The target is small ribosomal subunit protein bS6 from Salinispora arenicola.

Target sequence: MRHYEIMVILDSSLEERTVAPSLDTYLNVIRTAGGSVEKTDVWGRRRLAYEIDKKTEGIYAVIDLQATPAAVAELERQLRLNESVLRTKVIRPEVR

Starting minibinder: SPEVERLVREFRRVFALHRAATDPGEKRGYRNRLRRLYRQIRRRSTSRLIIWDAAFMLQEAYRN

A model of the two together, with the target as the first chain:
Amino acid sequence: MRHYEIMVILDSSLEERTVAPSLDTYLNVIRTAGGSVEKTDVWGRRRLAYEIDKKTEGIYAVIDLQATPAAVAELERQLRLNESVLRTKVIRPEVR
Amino acid sequence: SPEVERLVREFRRVFALHRAATDPGEKRGYRNRLRRLYRQIRRRSTSRLIIWDAAFMLQEAYRN
């Protein structure tokens, strides 16, 4: 198990209060693999640093995980199938 | 932090150069610079938002 951070940008047309519950459903991939979700931090609607799919705004969320690399990869894969998920990025905070 | 602000400005400047470049060699060079700047930002910044924006911009540079 390793500490991962996954960053998600979601479509700004979503209602902000539904974001954490929606993400939590996906996070069962982590729990089923024996990992844990340490924090889900929804930062709300923000202006994007660059245009994504002709959108200039998105909802930022950061999730702190204890997980295997395989479980994180599967979580990211499932998230990217959702049309409301614009981008995802996985980082390991301690690498660097 | 003045240092992080300077790094972010340089990062955004190089990102714009990458987007404007058409030569694959130049684009690759700018991506390498963006990666180095990203590591500096990540090491120095206490703002997760600043780190996230840089990470996604770097990812976008690799998509193009």

Every structure and every effect on binding described here is predicted by computer rather than measured.

Problem: What happens when the binder's third helix takes the substitution Arg48Val?

Solution: Predicted affinity stays about the same. Arg48 forms salt bridges with the target's Glu5 and Asp64 and rests against Trp43 and Val62, while valine keeps only Trp43. Relief from the nearby positive charge of target Lys39 may offset the loss. The starting design remains the parent, the design on which the next round builds.

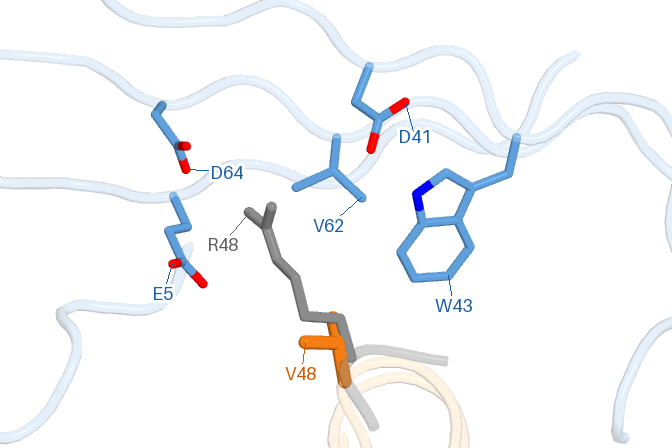
Arg48Val, with the old side chain gray, the new one orange, and target Glu5, Asp41, Trp43, Val62 and Asp64 blue. The close-ups each come from a single predicted structure, whose polar contacts are dashed; the discussion ignores those that don't recur across predictions.

Problem: What does Gln59Asn, a shorter amide on the same helix, do?

Solution: It comes out level in the prediction and is not kept. Gln59 hydrogen-bonds to the backbone of target Thr88, whereas asparagine only grazes target Lys89. New contacts from binder Arg42 and Arg43 to the target's tail may compensate.

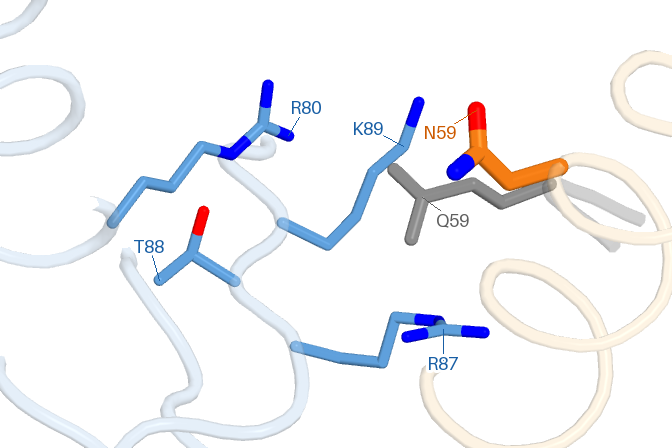
Gln59Asn beside target Arg80, Arg87, Thr88 and Lys89.

Problem: How does Tyr38Phe, which removes a hydroxyl from the second helix, fare?

Solution: Predicted affinity hardly moves, and the parent stands. Tyrosine just brushes target Ile91 and phenylalanine makes no lasting contact, so little seems to be at stake here.

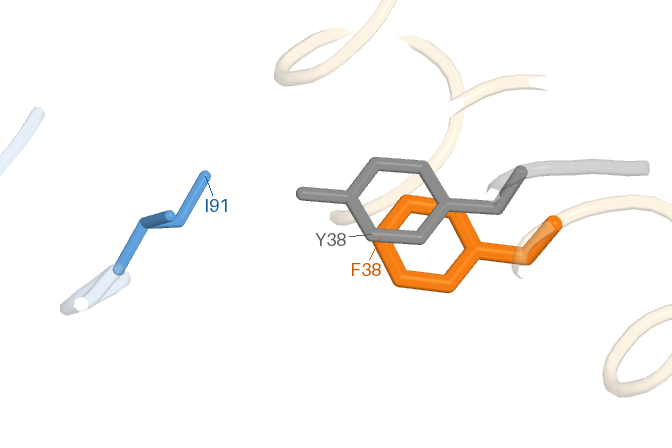
Tyr38Phe with target Ile91.

Problem: What follows from lengthening an acid on the third helix with Asp53Glu?

Solution: The prediction is a tie, so aspartate stays. It lies against target Ala49 and hydrogen-bonds to Tyr60, while glutamate only skims those residues and Arg47. That hydrogen bond appears dispensable, although small gains elsewhere could mask its loss.

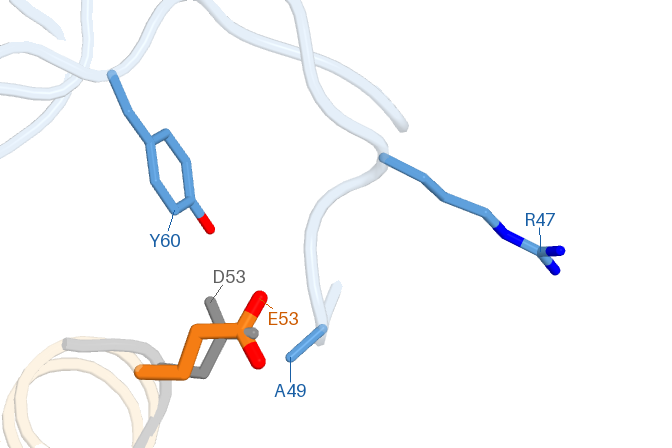
Asp53Glu near target Arg47, Ala49 and Tyr60.

Problem: Arg48Lys keeps the charge but changes the group that carries it. What is the result?

Solution: Predicted affinity holds steady, and the parent is unchanged. Lysine retains the salt bridge to target Glu5 and the contact with Trp43 but gives up Asp64 and Val62. A new salt bridge between binder Arg42 and target Glu94 may help balance this.

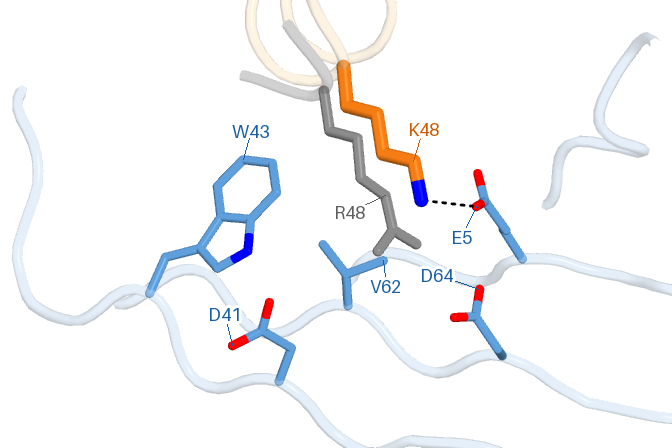
Arg48Lys among target Glu5, Asp41, Trp43, Val62 and Asp64.

Problem: What does a large aromatic ring do next door, in Leu49Trp?

Solution: It comes out neither ahead nor behind in the prediction, and leucine stays. Both side chains lean on the target's Trp43, Arg46 and Tyr60. The extra bulk finds no new partner, and binder Asp53 loses its contacts with target Ala49 and Tyr60.

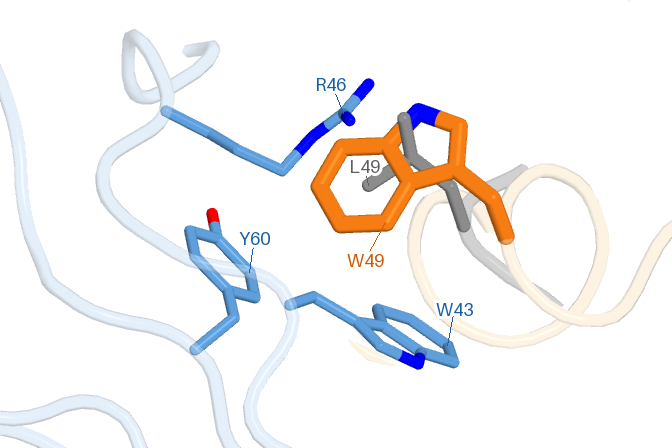
Leu49Trp with target Trp43, Arg46 and Tyr60.

Problem: And a smaller side chain there, Leu49Val?

Solution: Again predicted affinity is about even, and the parent stands. Valine reaches target Trp43 but no longer Arg46 or Tyr60, while other binder residues pick up target Tyr50 and Arg96. Position 49 seems to accept hydrophobic side chains of quite different sizes.

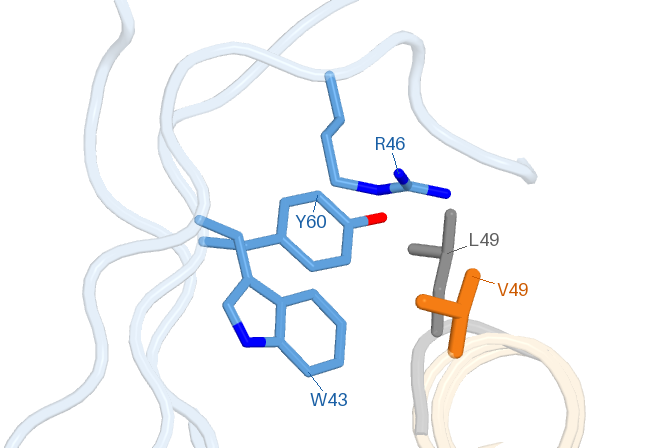
Leu49Val with target Trp43, Arg46 and Tyr60.

Problem: What comes of Arg39Trp on the second helix?

Solution: Predicted affinity increases slightly. Arginine has no stable partner on the target, but tryptophan settles against Val95 in the target's tail, and binder Arg63 also gains contact with target Arg87. A little added hydrophobic burial is a plausible cause. This design becomes the parent.

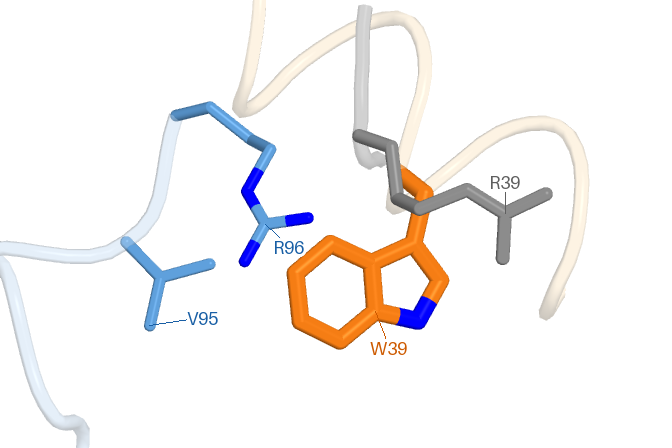
Arg39Trp beside target Val95 and Arg96.

Problem: With Trp39 in the binder, how does Asp53Glu do?

Solution: It draws level with the new parent in the prediction and is set aside. As before, the contact with target Ala49 and the hydrogen bond to Tyr60 give way to glancing touches, this time on Arg46, Arg47 and Tyr60.

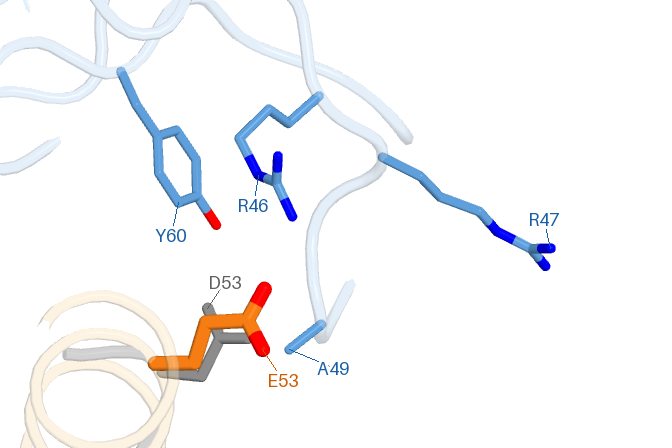
Asp53Glu near target Arg46, Arg47, Ala49 and Tyr60.

Problem: Trp52Val trades a large ring on the third helix for a small branched side chain. Which way does the prediction go?

Solution: Valine comes out ahead in the prediction and is carried forward. In the parent, Trp52 hydrogen-bonds to target Glu5 and spreads over Glu5, Ile6, Met7, Lys89, Val90 and Ile91. Valine instead sits against target Met7, Trp43 and Tyr60, and binder Arg48 gains contact with target Val62. Tryptophan may be too bulky for the helix to seat well, so touching more of the target need not mean fitting it better.

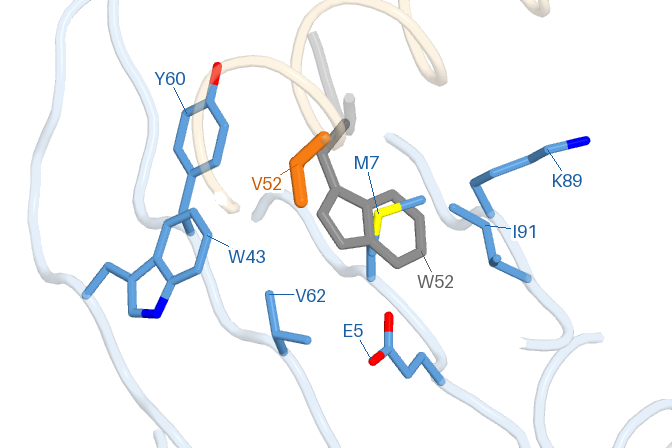
Trp52Val among target Glu5, Met7, Trp43, Tyr60, Val62, Lys89 and Ile91.

Problem: What is the effect of removing a charge from the second helix with Glu26Leu?

Solution: Predicted affinity is essentially unchanged, and glutamate stays. Neither side chain holds a contact with the target, which probably accounts for the indifference.

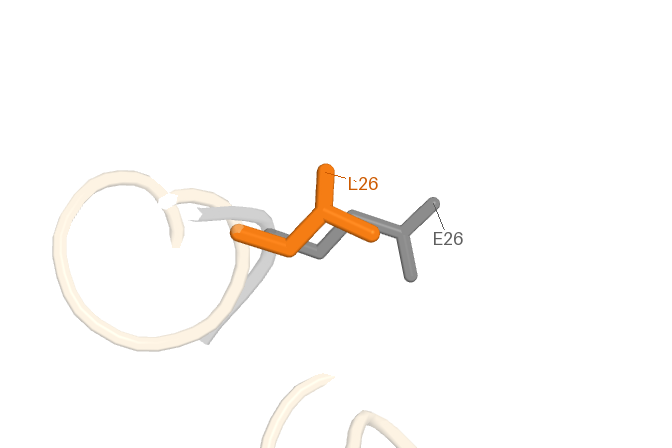
Glu26Leu, with no target residue near enough to be drawn.

Problem: What happens when Ala55Phe adds a ring midway along the third helix?

Solution: Predicted affinity decreases sharply, and the substitution is dropped. Alanine lightly touches the target's Met7, Lys89 and Ile91, and with phenylalanine the binder cannot be placed reliably on the target. The likely reading is that the helix passes too close to the target's strands to admit a ring.

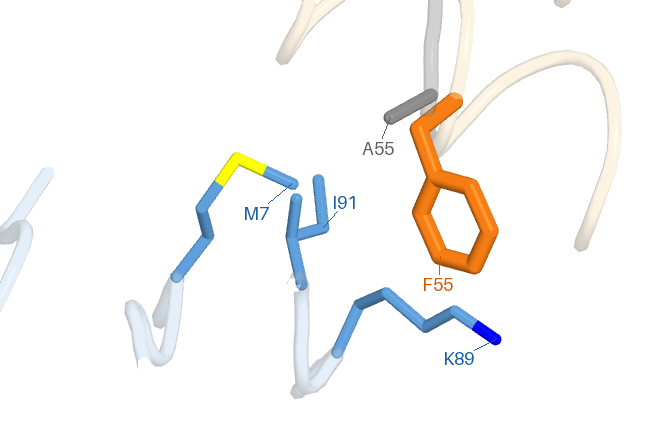
Ala55Phe with target Met7, Lys89 and Ile91.

Problem: How about Ala55Tyr, whose ring carries a hydroxyl?

Solution: It too falls far behind in the prediction, so alanine remains. No trustworthy bound arrangement emerges, leaving no new contacts to inspect. The similar result with and without the hydroxyl points to size as the difficulty.

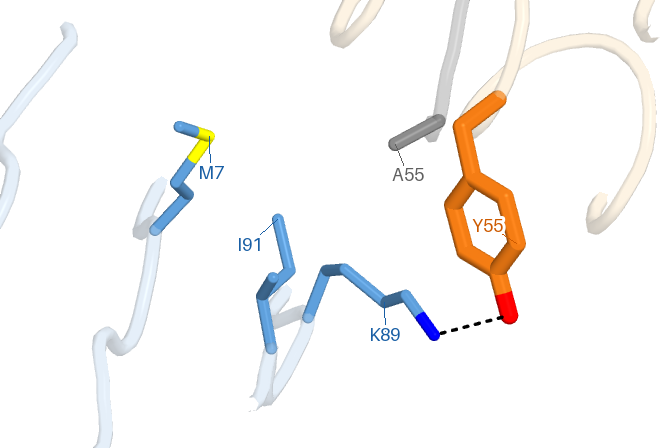
Ala55Tyr with target Met7, Lys89 and Ile91.

Problem: On the first helix, what does Arg12Lys change?

Solution: Very little changes in predicted affinity, and the parent stands. Arginine only grazes target Ala49 and lysine has no persistent contact, as suits a position on the rim of the interface.

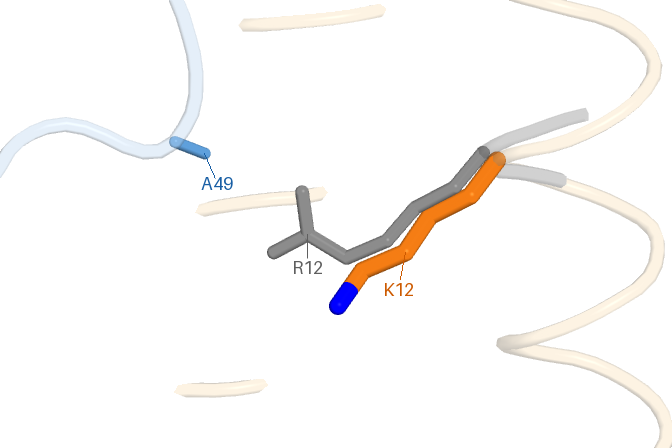
Arg12Lys near target Ala49.

Problem: What does exchanging an amide for an indole, Gln59Trp, bring?

Solution: It brings a large decrease in predicted affinity and is discarded. Tryptophan lies on target Lys89 but forfeits the hydrogen bond to the Thr88 backbone. Binder Phe56 also loses its packing against target Tyr50 and Thr88, and binder Arg42 its bond to the backbone of target Arg92. Since asparagine gives up the Thr88 bond without penalty, bulk that disturbs the surrounding interface is the likelier cause.

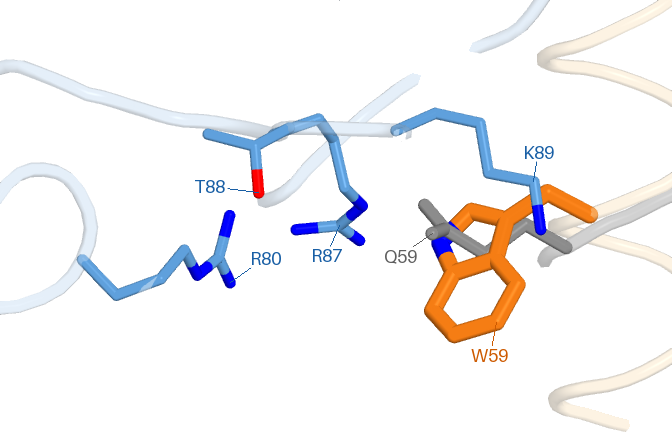
Gln59Trp beside target Arg80, Arg87, Thr88 and Lys89.

Problem: How does a ring on the first helix, Arg12Phe, compare with the parent?

Solution: The two are about equal in the prediction, and arginine is retained. Phenylalanine turns a faint touch on target Ala49 into proper packing, but covering so small a side chain apparently adds little.

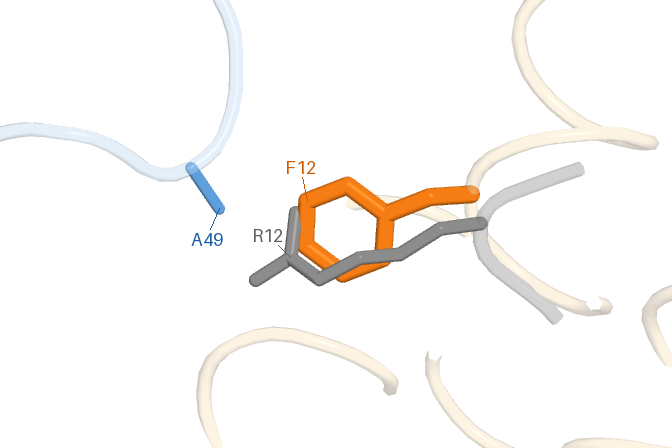
Arg12Phe near target Ala49.

Problem: What happens with Arg63Leu, near the end of the third helix?

Solution: Predicted affinity probably decreases, so arginine stays. Arg63 sits close to the like charge of target Arg87, and leucine removes that pairing without making a stable contact of its own. One might expect this to help, and the contacts do not clearly explain the result.

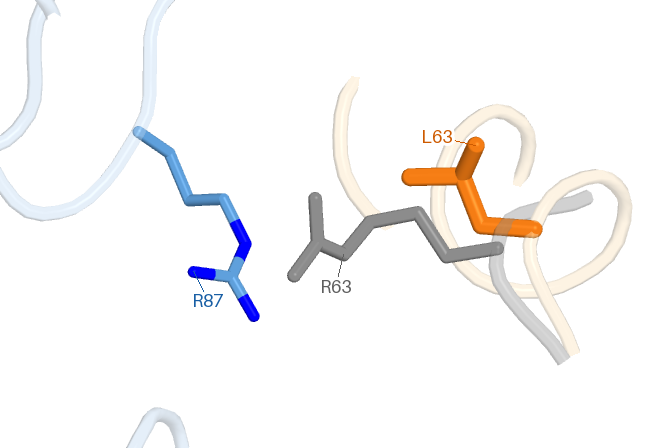
Arg63Leu beside target Arg87.

Problem: Now that the binder carries Val52, what does Leu49Trp do?

Solution: This round ends level in the prediction, and leucine is kept. In this parent it touches target Trp43 and Arg46, and tryptophan adds Tyr60. However, binder Asp53 loses its hydrogen bond to that same tyrosine, so gain and loss may cancel.

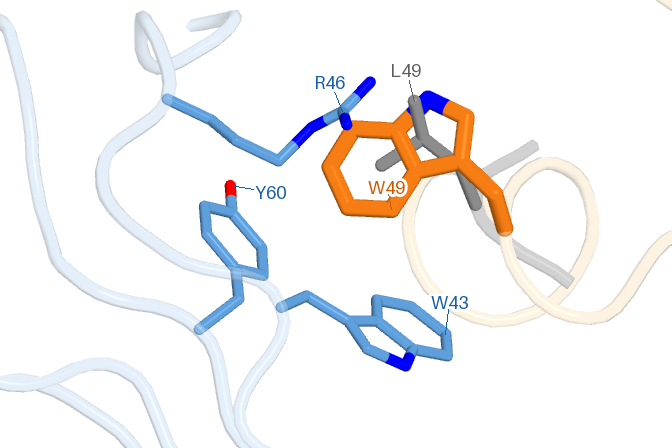
Leu49Trp alongside target Trp43, Arg46 and Tyr60.

Problem: What does Val52Phe, which places a single ring at position 52, do?

Solution: Predicted affinity increases, and the substitution is kept. Valine touches target Met7, Trp43 and Tyr60, whereas phenylalanine keeps Met7 and reaches Glu5, Lys89 and Ile91. Binder Leu49 also regains target Tyr60. Phenylalanine covers much of the patch that tryptophan does, so it may fill the space better than valine while avoiding the larger ring's crowding.

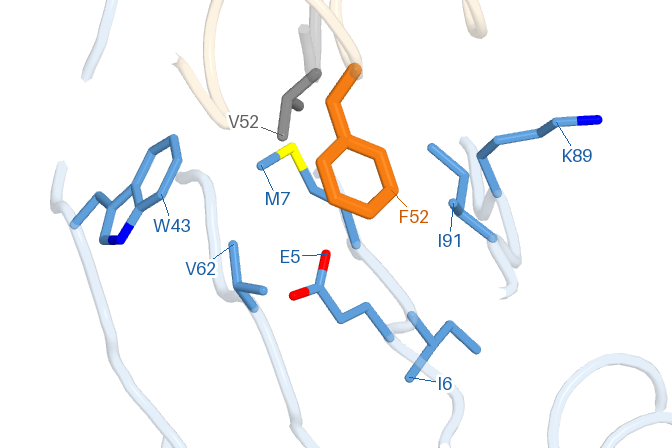
Val52Phe among target Glu5, Ile6, Met7, Trp43, Val62, Lys89 and Ile91.

The best design overall is Arg39Trp + Trp52Phe. It comes out far ahead of the start in the prediction, and its interface is modelled with confidence.

Final sequence: SPEVERLVREFRRVFALHRAATDPGEKRGYRNRLRRLYWQIRRRSTSRLIIFDAAFMLQEAYRN

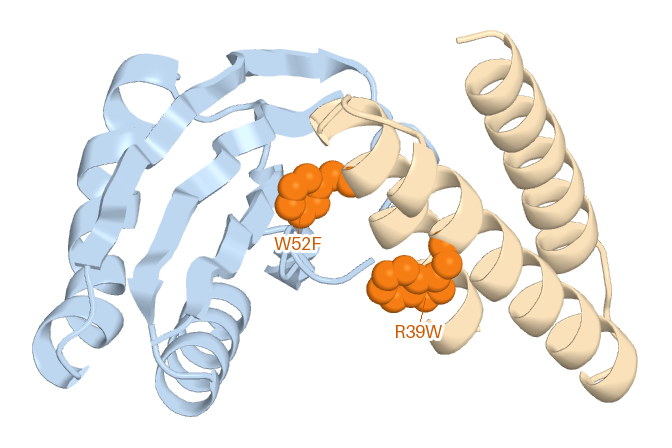
The whole final complex, with the target pale blue, the binder pale orange, and the substituted side chains Trp39 and Phe52 as orange spheres.

What, then, does this target want from a binder? The predictions favor a helix laid closely across its strands, with hydrophobic side chains around target Met7. At binder position 52, phenylalanine does best, followed by valine and then tryptophan. Binder Phe56 contacts target Met7, Ile9, Tyr50 and Arg87 through Lys89, while binder Phe15, Met57 and Glu60 gather around target Tyr50, and Glu60 pairs with target Arg87. These binder residues are never varied, so their importance is inferred from the structure alone.

Toward the edges, the predictions slightly favor tryptophan at binder position 39, against target Val95, and probably prefer arginine to leucine at 63. Position 49 accepts small or large hydrophobic side chains, and the polar contacts of binder Arg48 and Asp53 can be traded at little predicted cost. What the predictions most disfavor is bulk where the helix appears to run close to the target: position 55 is best left as small as alanine, and position 59 as a modest amide rather than tryptophan.